# Questions at an Interface: A Minibinder for a DUF3168 Domain-Containing Protein

The target is a DUF3168 domain-containing protein from a Bacteroidota bacterium; DUF marks a domain of unknown function. The binder is a 63-residue minibinder. Every structure and every outcome here is computed, not measured.

Target sequence: MSIAKEFHTWVNEQPWVPGVVNFNIARPQSADPWYVMQVSDAVNESVTLCSKGGEMTLELRAFGSERYNTYEELEALREEIEDNLRYALPNYKVWKVMTTGTVALGTVEESIIEYSCDIVISWEV

Starting design: RPHETPAAAFRDIPAERLRLVPKADGRTVVRYYDPDTGRGYVVDAEELRAVFPELLAEVEARQ

Backbone model:
């Protein structure tokens, strides 16, 4: 199982997840906010004399109409990941987690706003 | 045929695969998550109760 898939499964098992975070692009479901996670362009592996590791950047996106607290829910999700992910995965030692703040990217449909933040994970095996 | 409402998508999903998720605004949603595909569905619990009351009752009992 890749680090991306292990991380994705871990998020969806957490008691604080705001519903379901879909892996890769998923179709919009209802007017209720929905969340997507995907690996962005940079996945690195480094090899040292003593260990293998890498750095991975993932994008979290949330979609919701203005009547929902979508921005606040994505912010809370980002904060919980940043606070709880280090050393949490069973097969990858995540030693550093950095996130960006949540921004609105604009309207994807007439009434649906897209929000985004990035997560950068440094890990070793 | 395919359902047009979020609640109708839950017709054939057994209660043991569902979880209640409380939201900060006081709503509760019901979620289905498939770790193999990384995809799932959510629906407002009251919408699910209106369409499949016995299913929601079983999910609530399993909490």
């Amino acid at each position: 199982m890749s680090i991306a898939k292990e991380f994705h499964t871990w998020v969806n098992e957490q008691p604080w997840v705001p519903g379901v975070v879909n892996f890769n692009i998923a179709r919009p479901q209802s007017a209720d906010p929905w969340y997507v996670m995907q690996v962005s362009d940079a996945v690195n592996e480094s090899v040292t004399l003593c260990s293998k590791g890498g750095e991975m950047t993932l994008e979290l996106r949330a979609f919701g109409s203005e009547r929902y607290n979508t921005y606040e829910e994505l912010e809370a999700l980002r904060e919980e990941i940043e606070d709880n992910l280090r050393y949490a995965l069973p097969n990858y030692k995540v030693w550093k987690v950095m996130t960006t703040g949540t921004v609105a990217l604009g309207t994807v449909e007439e009434s649906i706003i897209e929000y985004s933040c990035d997560i950068v994970i440094s890990w070793e095996v | 045929r395919p359902h047009e409402t979020p609640a109708a998508a839950f017709r054939d999903i057994p209660a043991e695969r569902l979880r209640l998720v409380p939201k900060a605004d006081g709503r509760t949603v019901v979620r289905y998550y498939d770790p193999d595909t990384g995809r799932g569905y959510v629906v407002d619990a009251e919408e699910l109760r209106a369409v499949f009351p016995e299913l929601l009752a079983e999910v609530e009992a399993r909490q």

The target site combines helical residues, including His8, Asn12 and Glu73, with a long loop stretch running from about Gln14 to Asp32, and Tyr68 nearby. It offers exposed backbone, small residues such as Gly19 and Ser30, and acidic groups at Asp32 and Glu73.

The binder meets it mainly with three strands. On strand 1, Arg19, Val21 and Lys23 face Gln14, Pro18 and Glu73. On strand 2, Arg27 pairs with Asp32, Arg31 reaches backbone at Asn12 and Gly19, and Tyr33 sits by His8, Asn12 and Val20. On strand 3, Gly38, Gly40 and Val42 line up with Phe23, Asn22, Gly19 and Val20. Pro6, on the first helix, rests against Ser30.

Each mutant is compared with the running best, which at first is the starting design.

## Lys23 to Ala with Val42 to Ser

Binder Lys23 hydrogen-bonds to the backbone of target Pro18 and forms a salt bridge with Glu73. Val42 packs against Gly19 and Val20. What happens if both side chains shrink?

Result: computed binding goes down by a large margin, and the running best stays. The mutant has no reliably modelled pose, so its new contacts cannot be read. Alanine cannot replace lysine's charge beside Glu73, a likely cost, but the two substitutions are not separated.

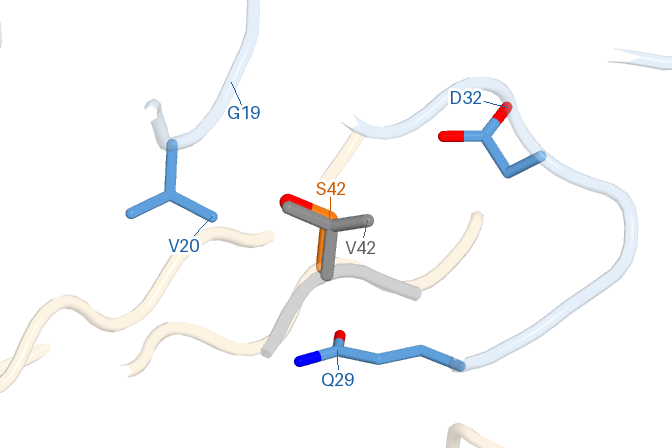
Close-up of Val42 to Ser, laid onto the earlier design's pose: old side chain gray, new one orange, target residues Gly19, Val20, Gln29 and Asp32 blue. These views use one predicted model apiece and draw its polar contacts as dashes; the description keeps to bonds found in a majority of the models.

## Lys23 to Asn with Val42 to Ile

Lys23 again gives up its place by Pro18 and Glu73, this time to a polar, neutral residue, while Val42 grows slightly against Gly19 and Val20. Is polarity enough at position 23?

Result: the pair is predicted to destabilize the complex strongly, so nothing carries forward. No trustworthy pose emerges. Asparagine is polar but uncharged, which may matter opposite Glu73; the share due to Ile42 is unknown.

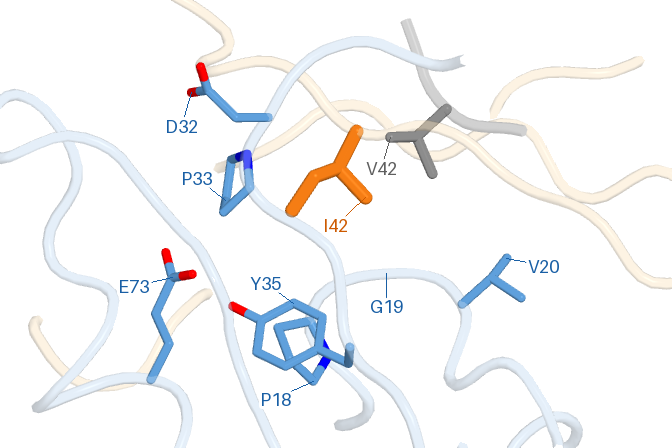
Close-up of Val42 to Ile, with target residues Pro18, Gly19, Val20, Asp32, Pro33, Tyr35 and Glu73.

## Arg31 to Lys with Tyr41 to Leu

Arg31 hydrogen-bonds to the backbone of Asn12 and Gly19 and packs on Gly19. Tyr41, on strand 3, only grazes Val20. Can lysine stand in for arginine while leucine replaces the tyrosine?

Result: computed binding goes down, and the running best is unchanged. The new contacts are not modelled with confidence. Lysine keeps the charge but has fewer hydrogen-bonding groups than arginine, a possible factor; Leu41 may contribute too.

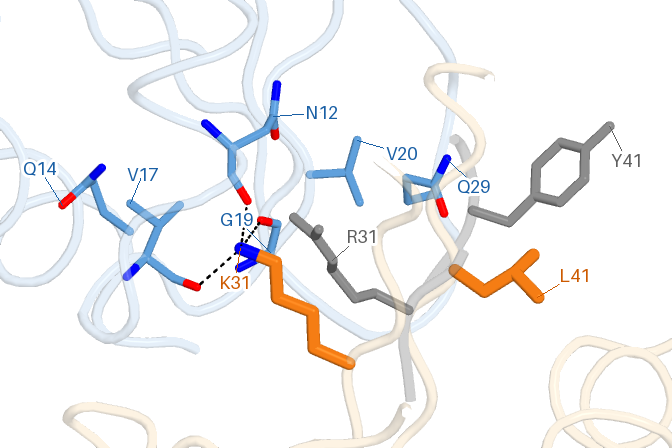
Close-up of Arg31 to Lys and Tyr41 to Leu, with target residues Asn12, Gln14, Val17, Gly19, Val20 and Gln29.

## Arg39 to Ser with Tyr41 to Asn

Both residues sit on strand 3 with light contacts: Arg39 near Asn22 and Ile25, Tyr41 near Val20. Do such peripheral residues matter?

Result: this mutant is predicted to destabilize the complex, and it is set aside. Its pose is too uncertain to interpret. The slight starting contacts do not explain the drop, and neither substitution can be singled out.

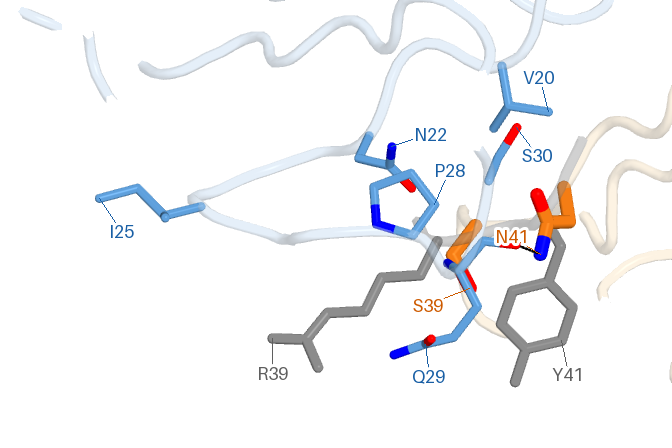
Close-up of Arg39 to Ser and Tyr41 to Asn, with target residues Val20, Asn22, Ile25, Pro28, Gln29 and Ser30.

## Lys23 to Tyr

Here Lys23 changes alone. It holds the backbone of Pro18 and the acid of Glu73. Could a large aromatic ring do the job instead?

Result: computed binding goes down sharply, and lysine remains in the running best. The tyrosine has no dependable modelled placement. With no partner substitution to share the blame, the loss belongs to this position; the missing positive charge opposite Glu73 is the likely reason.

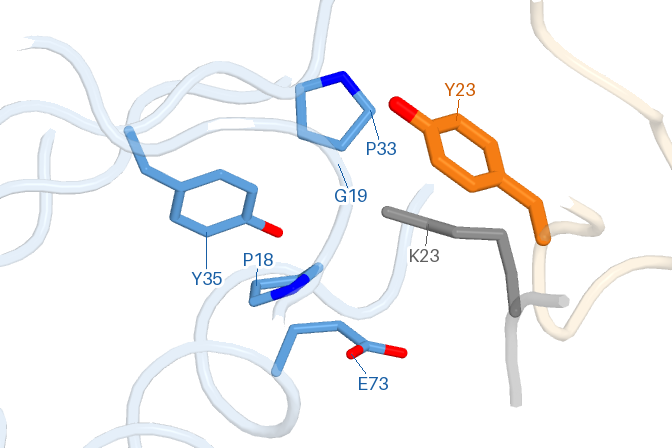
Close-up of Lys23 to Tyr, with target residues Pro18, Gly19, Pro33, Tyr35 and Glu73.

## Tyr33 to His

Tyr33, on strand 2, hydrogen-bonds to target His8 and packs on His8, Asn12 and Val20. Does a smaller, more polar ring serve as well?

Result: the substitution is predicted to destabilize the complex by a wide margin, so Tyr33 stays. The model does not settle on a pose. Histidine's greater polarity may suit the packing beside Val20 poorly.

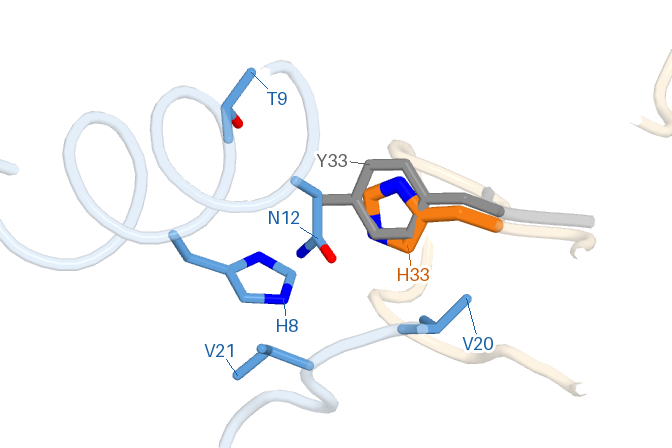
Close-up of Tyr33 to His, with target residues His8, Thr9, Asn12, Val20 and Val21.

## Arg31 to Lys with Val42 to Ile

Arg31 bonds to the backbone of Asn12 and Gly19, and Val42 packs on Gly19 and Val20. Is this pair of conservative substitutions harmless?

Result: it is not, according to the prediction: computed binding goes down, and the running best holds. No new contact can be assigned. Lysine's reduced hydrogen-bonding capacity could again be involved, though Ile42 may be at fault instead.

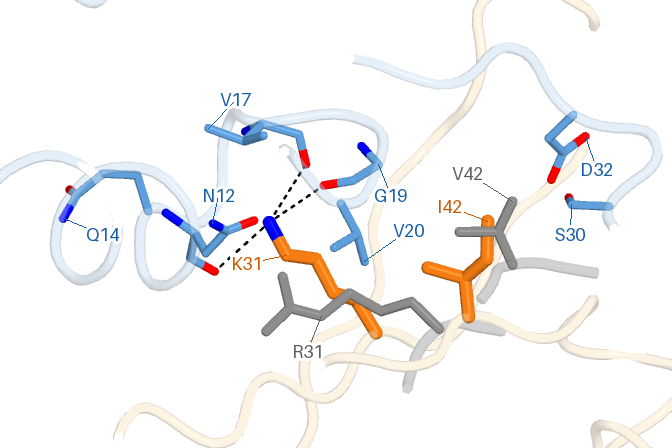
Close-up of Arg31 to Lys and Val42 to Ile, with target residues Asn12, Gln14, Val17, Gly19, Val20, Ser30 and Asp32.

## Arg31 to Met with Tyr33 to Trp

Two strand 2 neighbors change together. Arg31 reaches the backbone of Asn12 and Gly19; Tyr33 bonds to His8 and packs on His8, Asn12 and Val20. Can bulk and greasiness replace these polar contacts?

Result: the mutant is predicted to destabilize the complex and goes no further. Its interface cannot be read with confidence. Methionine's side chain lacks arginine's charge and hydrogen-bond donors, a plausible cost, but the effect of Trp33 is not isolated.

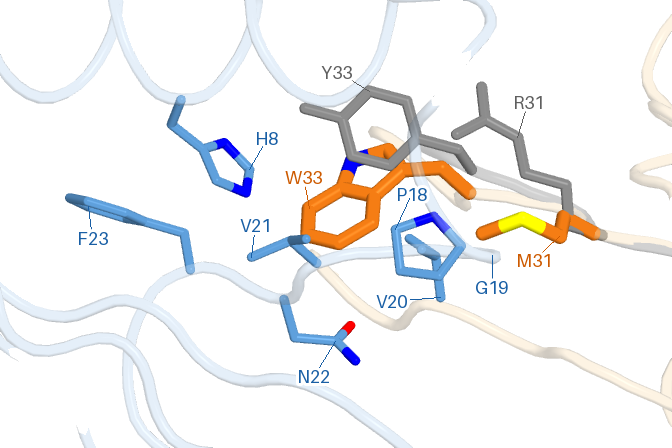
Close-up of Arg31 to Met and Tyr33 to Trp, laid onto the earlier design's pose, with target residues His8, Pro18, Gly19, Val20, Val21, Asn22 and Phe23.

## Ala24 to Leu with Val29 to Leu

Ala24, in the loop after strand 1, just touches Glu73. Val29, on strand 2, just touches Asp32. Does extra bulk at both places help?

Result: computed binding is essentially unchanged, and the running best stays. This time the pose is readable. Leu24 packs on Asn69, Glu72 and Glu73, and its backbone bonds to Glu73; Leu29 only brushes Pro18. Elsewhere, Tyr33 loses its bond to His8 and its packing on Val20, and Gly40 loses its backbone bond to Asn22. These losses may offset the gains.

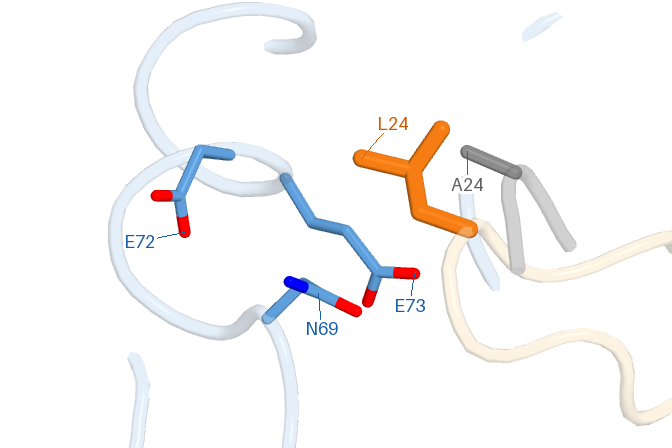
Close-up of Ala24 to Leu, with target residues Asn69, Glu72 and Glu73.

## Tyr41 to Ser

Tyr41 changes alone, from a large aromatic residue that only skims Val20 to a small polar one. Is it dispensable?

Result: computed binding goes down, so the tyrosine is kept. The mutant yields no firm pose. Tyr41's light contact with the target does not account for the loss, although serine does remove most of the side chain's bulk.

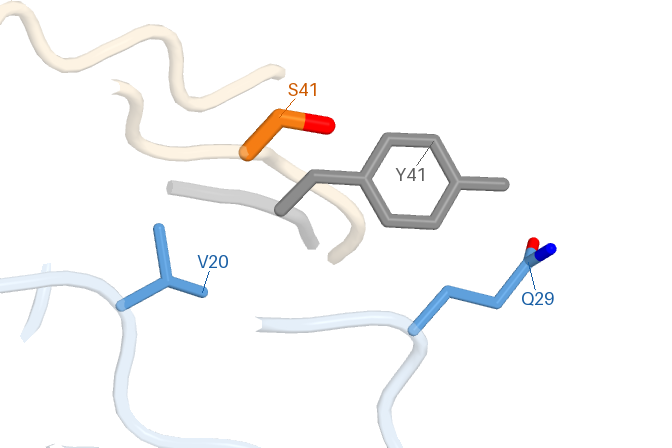
Close-up of Tyr41 to Ser, with target residues Val20 and Gln29.

## Lys23 to Arg with Val42 to Leu

Arginine keeps the positive charge that Lys23 places by Glu73, near the backbone of Pro18. Val42, packed on Gly19 and Val20, becomes larger. Is charge sufficient?

Result: the pair is predicted to destabilize the complex strongly, and the running best remains. No contacts are modelled securely. Either arginine's larger size or the bulkier Leu42 could be responsible; the data do not say which.

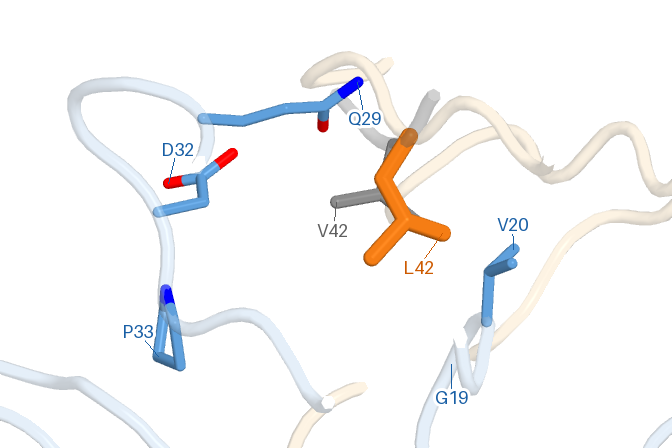
Close-up of Val42 to Leu, with target residues Gly19, Val20, Gln29, Asp32 and Pro33.

## Ala24 to Phe

Ala24 still has only its faint touch on Glu73. What does an aromatic ring do in this loop, with nothing else altered?

Result: this substitution is predicted to stabilize the complex, and the mutant becomes the running best. Phe24 packs on Asn69, Glu72, Glu73 and Ala76, while its backbone bonds to Glu73. The larger nonpolar surface is the likely benefit.

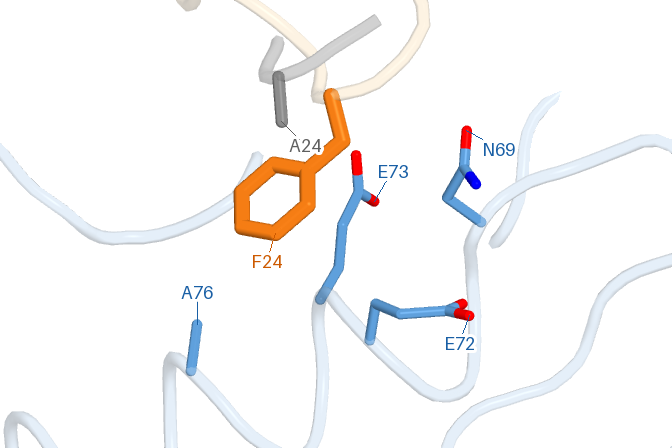
Close-up of Ala24 to Phe, with target residues Asn69, Glu72, Glu73 and Ala76.

## Phe24 to His with Arg27 to Gln

Phe24 now covers Asn69, Glu72, Glu73 and Ala76. Arg27 forms a salt bridge with Asp32 and packs on Tyr68. Can more polar or neutral versions take over?

Result: computed binding goes down a great deal, and Phe24 and Arg27 both stay. No pose merits interpretation. Glutamine cannot form the salt bridge to Asp32, one probable cost, but His24 changes at the same time.

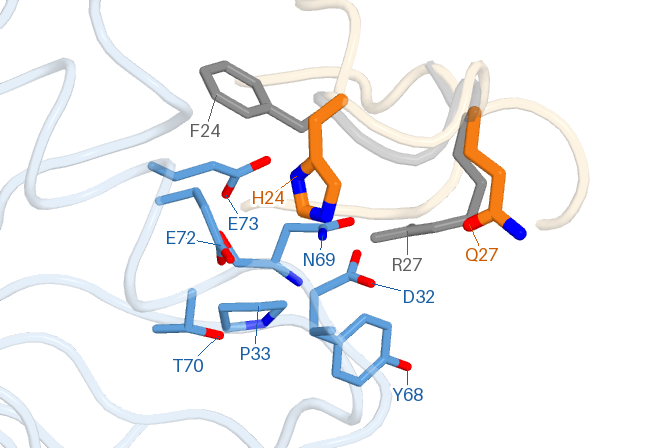
Close-up of Phe24 to His and Arg27 to Gln, laid onto the earlier design's pose, with target residues Asp32, Pro33, Tyr68, Asn69, Thr70, Glu72 and Glu73.

## Val21 to Ala with Phe24 to Thr

Val21 packs on Pro18 from strand 1, and Phe24 packs on Asn69, Glu72, Glu73 and Ala76. How much do these nonpolar surfaces matter?

Result: trimming both is predicted to destabilize the complex severely, so the running best is retained. The modelled contacts are not dependable. Lost nonpolar surface is a reasonable explanation, without a way to divide it between the two positions.

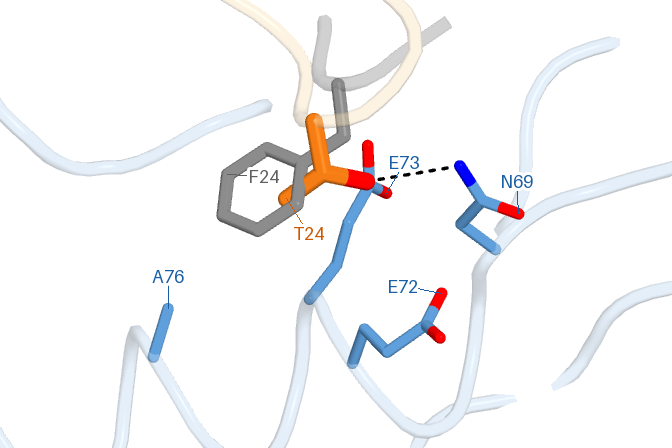
Close-up of Phe24 to Thr, with target residues Asn69, Glu72, Glu73 and Ala76.

## Tyr32 to Asn with Tyr33 to Leu

Tyr32 barely meets Val20, while Tyr33 makes substantial contact with His8, Asn12 and Val20. Can this pair of tyrosines be replaced?

Result: computed binding goes down heavily, and both tyrosines remain. The pose is unresolved. Two aromatic side chains disappear together, so the loss cannot be assigned to either one.

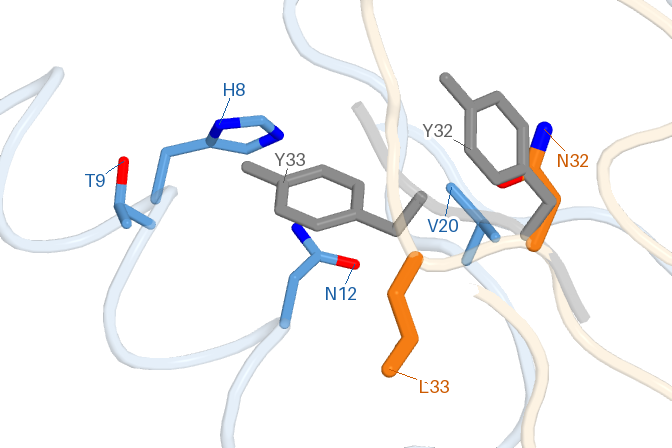
Close-up of Tyr32 to Asn and Tyr33 to Leu, laid onto the earlier design's pose, with target residues His8, Thr9, Asn12 and Val20.

## Val42 to Ile with Val43 to Thr

In the running best, Val42 packs on Gly19 and Val43 lightly touches Asp32. Does a slightly larger residue next to a more polar one improve this edge?

Result: the pair is predicted to destabilize the complex, and it is not adopted. Ile42 packs on Gly19 and Asp32, but Thr43 has no steady target contact. Arg27 also loses its packing on Tyr68, and Tyr33 its packing on Val20. Those losses may outweigh the small gain at position 42.

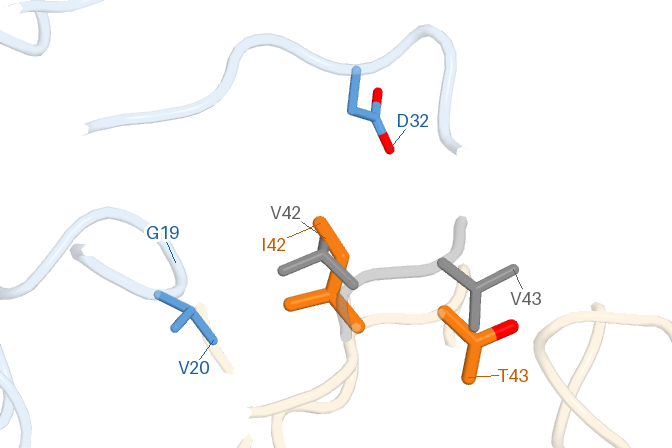
Close-up of Val42 to Ile and Val43 to Thr, with target residues Gly19, Val20 and Asp32.

## Pro6 to Phe with Arg39 to Asn

Pro6, on helix 1, now barely meets Gln29, and Arg39 lightly touches Val20 and Asn22. What if one becomes aromatic and the other a shorter, neutral polar residue?

Result: computed binding goes up, and this mutant is the new running best. Phe6 packs on Gln29, Ser30 and Ala31. Asn39 packs on Asn22 and Ile25 and hydrogen-bonds to the backbone of Phe23. Arg27 trades its salt bridge with Asp32 for a bond to that residue's backbone. Both new side chains gain contacts, so the credit is shared.

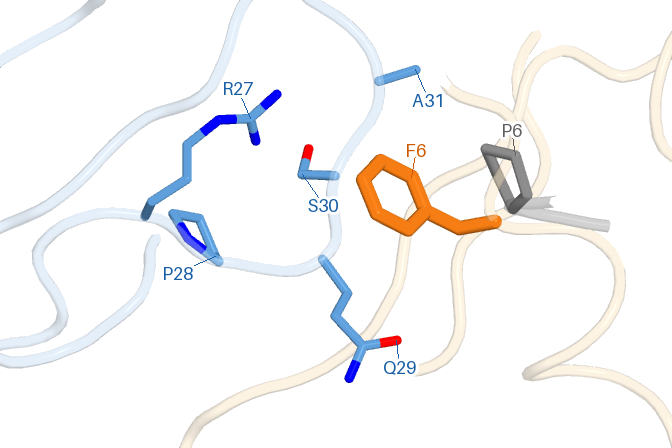
Close-up of Pro6 to Phe, with target residues Arg27, Pro28, Gln29, Ser30 and Ala31.

## Val21 to Phe with Tyr33 to Leu

Val21 packs on Pro18; Tyr33 packs on His8, Asn12 and Val20. Can aromatic bulk move to strand 1 while strand 2 gives some up?

Result: the combination is predicted to stabilize the complex and becomes the running best. Phe21 packs on Val17 and Gly19, whereas Leu33 keeps only Asn12. Asn39 gains a bond to His8 and Thr37 a backbone bond to Lys5, while Arg19 loses its bond to the backbone of Gln14. Phe21's larger nonpolar surface may help, but the substitutions are not tested apart.

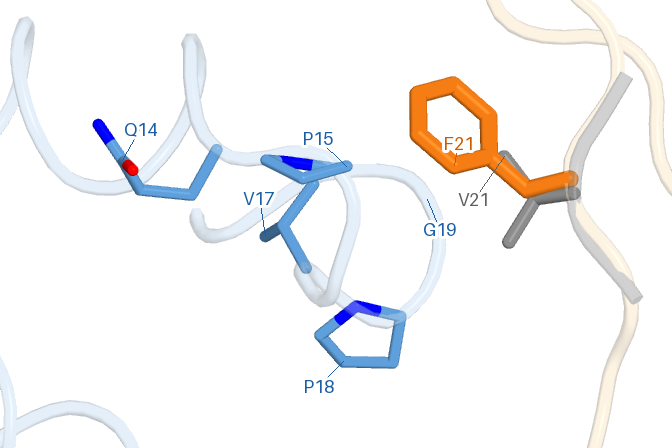
Close-up of Val21 to Phe, with target residues Gln14, Pro15, Val17, Pro18 and Gly19.

## Arg31 to Leu with Val42 to Met

Arg31 holds the backbone of Asn12 and Gly19 and packs on Gly19 and Val20. Val42 now packs on Gly19, Ser30 and Ala31, with backbone bonds to Ser30 and Ala31. Do longer or greasier side chains fit here?

Result: computed binding goes down by a large amount, and the running best stands. No pose is reliable enough to show new contacts. Leucine cannot make arginine's side-chain hydrogen bonds, a likely cost, with Met42 as a possible second one.

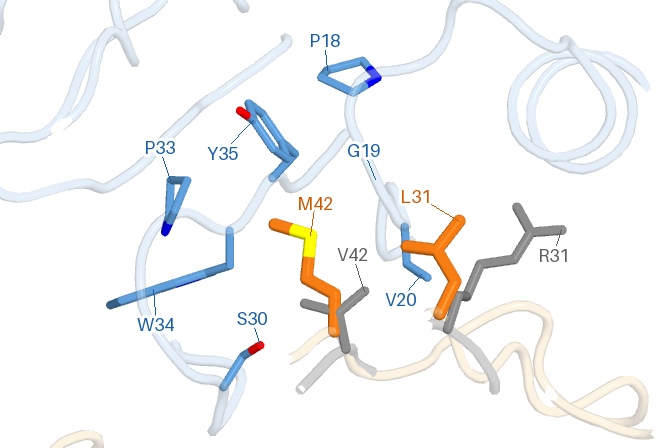
Close-up of Arg31 to Leu and Val42 to Met, with target residues Pro18, Gly19, Val20, Ser30, Pro33, Trp34 and Tyr35.

## The Overall Best

The best design carries Pro6 to Phe, Val21 to Phe, Ala24 to Phe, Tyr33 to Leu and Arg39 to Asn. Its computed binding is far above that of the starting design, and its interface is modelled with confidence.

Final design: RPHETFAAAFRDIPAERLRLFPKFDGRTVVRYLDPDTGNGYVVDAEELRAVFPELLAEVEARQ

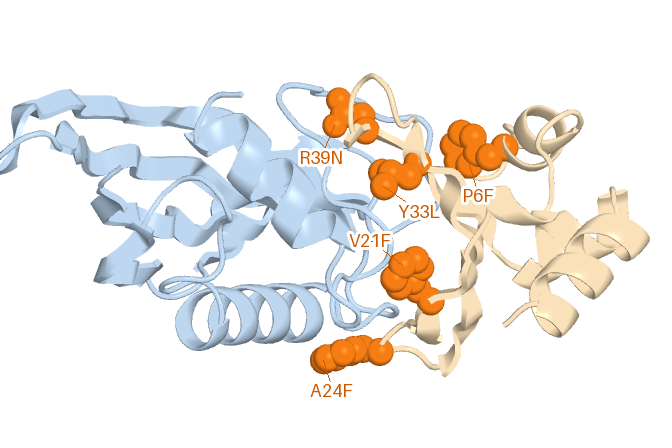
The whole final complex, target pale blue and binder pale orange, with the side chains that differ from the start shown as orange spheres.

## What This Target Wants from a Binder

The predictions favor lysine at position 23, where it meets Glu73 and the backbone of Pro18. Tyrosine alone costs a great deal there, and alanine, asparagine and arginine all fail in company. Arginine at 31 also looks valuable for reaching the backbone of Asn12 and Gly19: every mutant that replaces it fares worse, though always with a second substitution.

Position 24 wants a large aromatic side chain against Asn69, Glu72, Glu73 and Ala76. Phenylalanine there has the clearest support, because it is tested alone. Phenylalanine at 6 and 21, and asparagine at 39, belong to improved pairs, so their individual value is less certain.

Position 33 depends on context. Histidine alone is strongly unfavorable, while leucine appears in one poor pair and one improved pair. Keep Tyr41, whose change to serine alone is harmful even though early contacts do not show why. Keep Val42 too, since no mutant that changes it improves, although none tests it alone. Arg27 is best left in place, with the caution that its only replacement came alongside the loss of Phe24.

In short, the predictions favor a positive charge near Glu73, arginine along the Asn12 and Gly19 backbone, and aromatic surface at the edges. They advise against neutralizing Lys23 or trimming Phe24.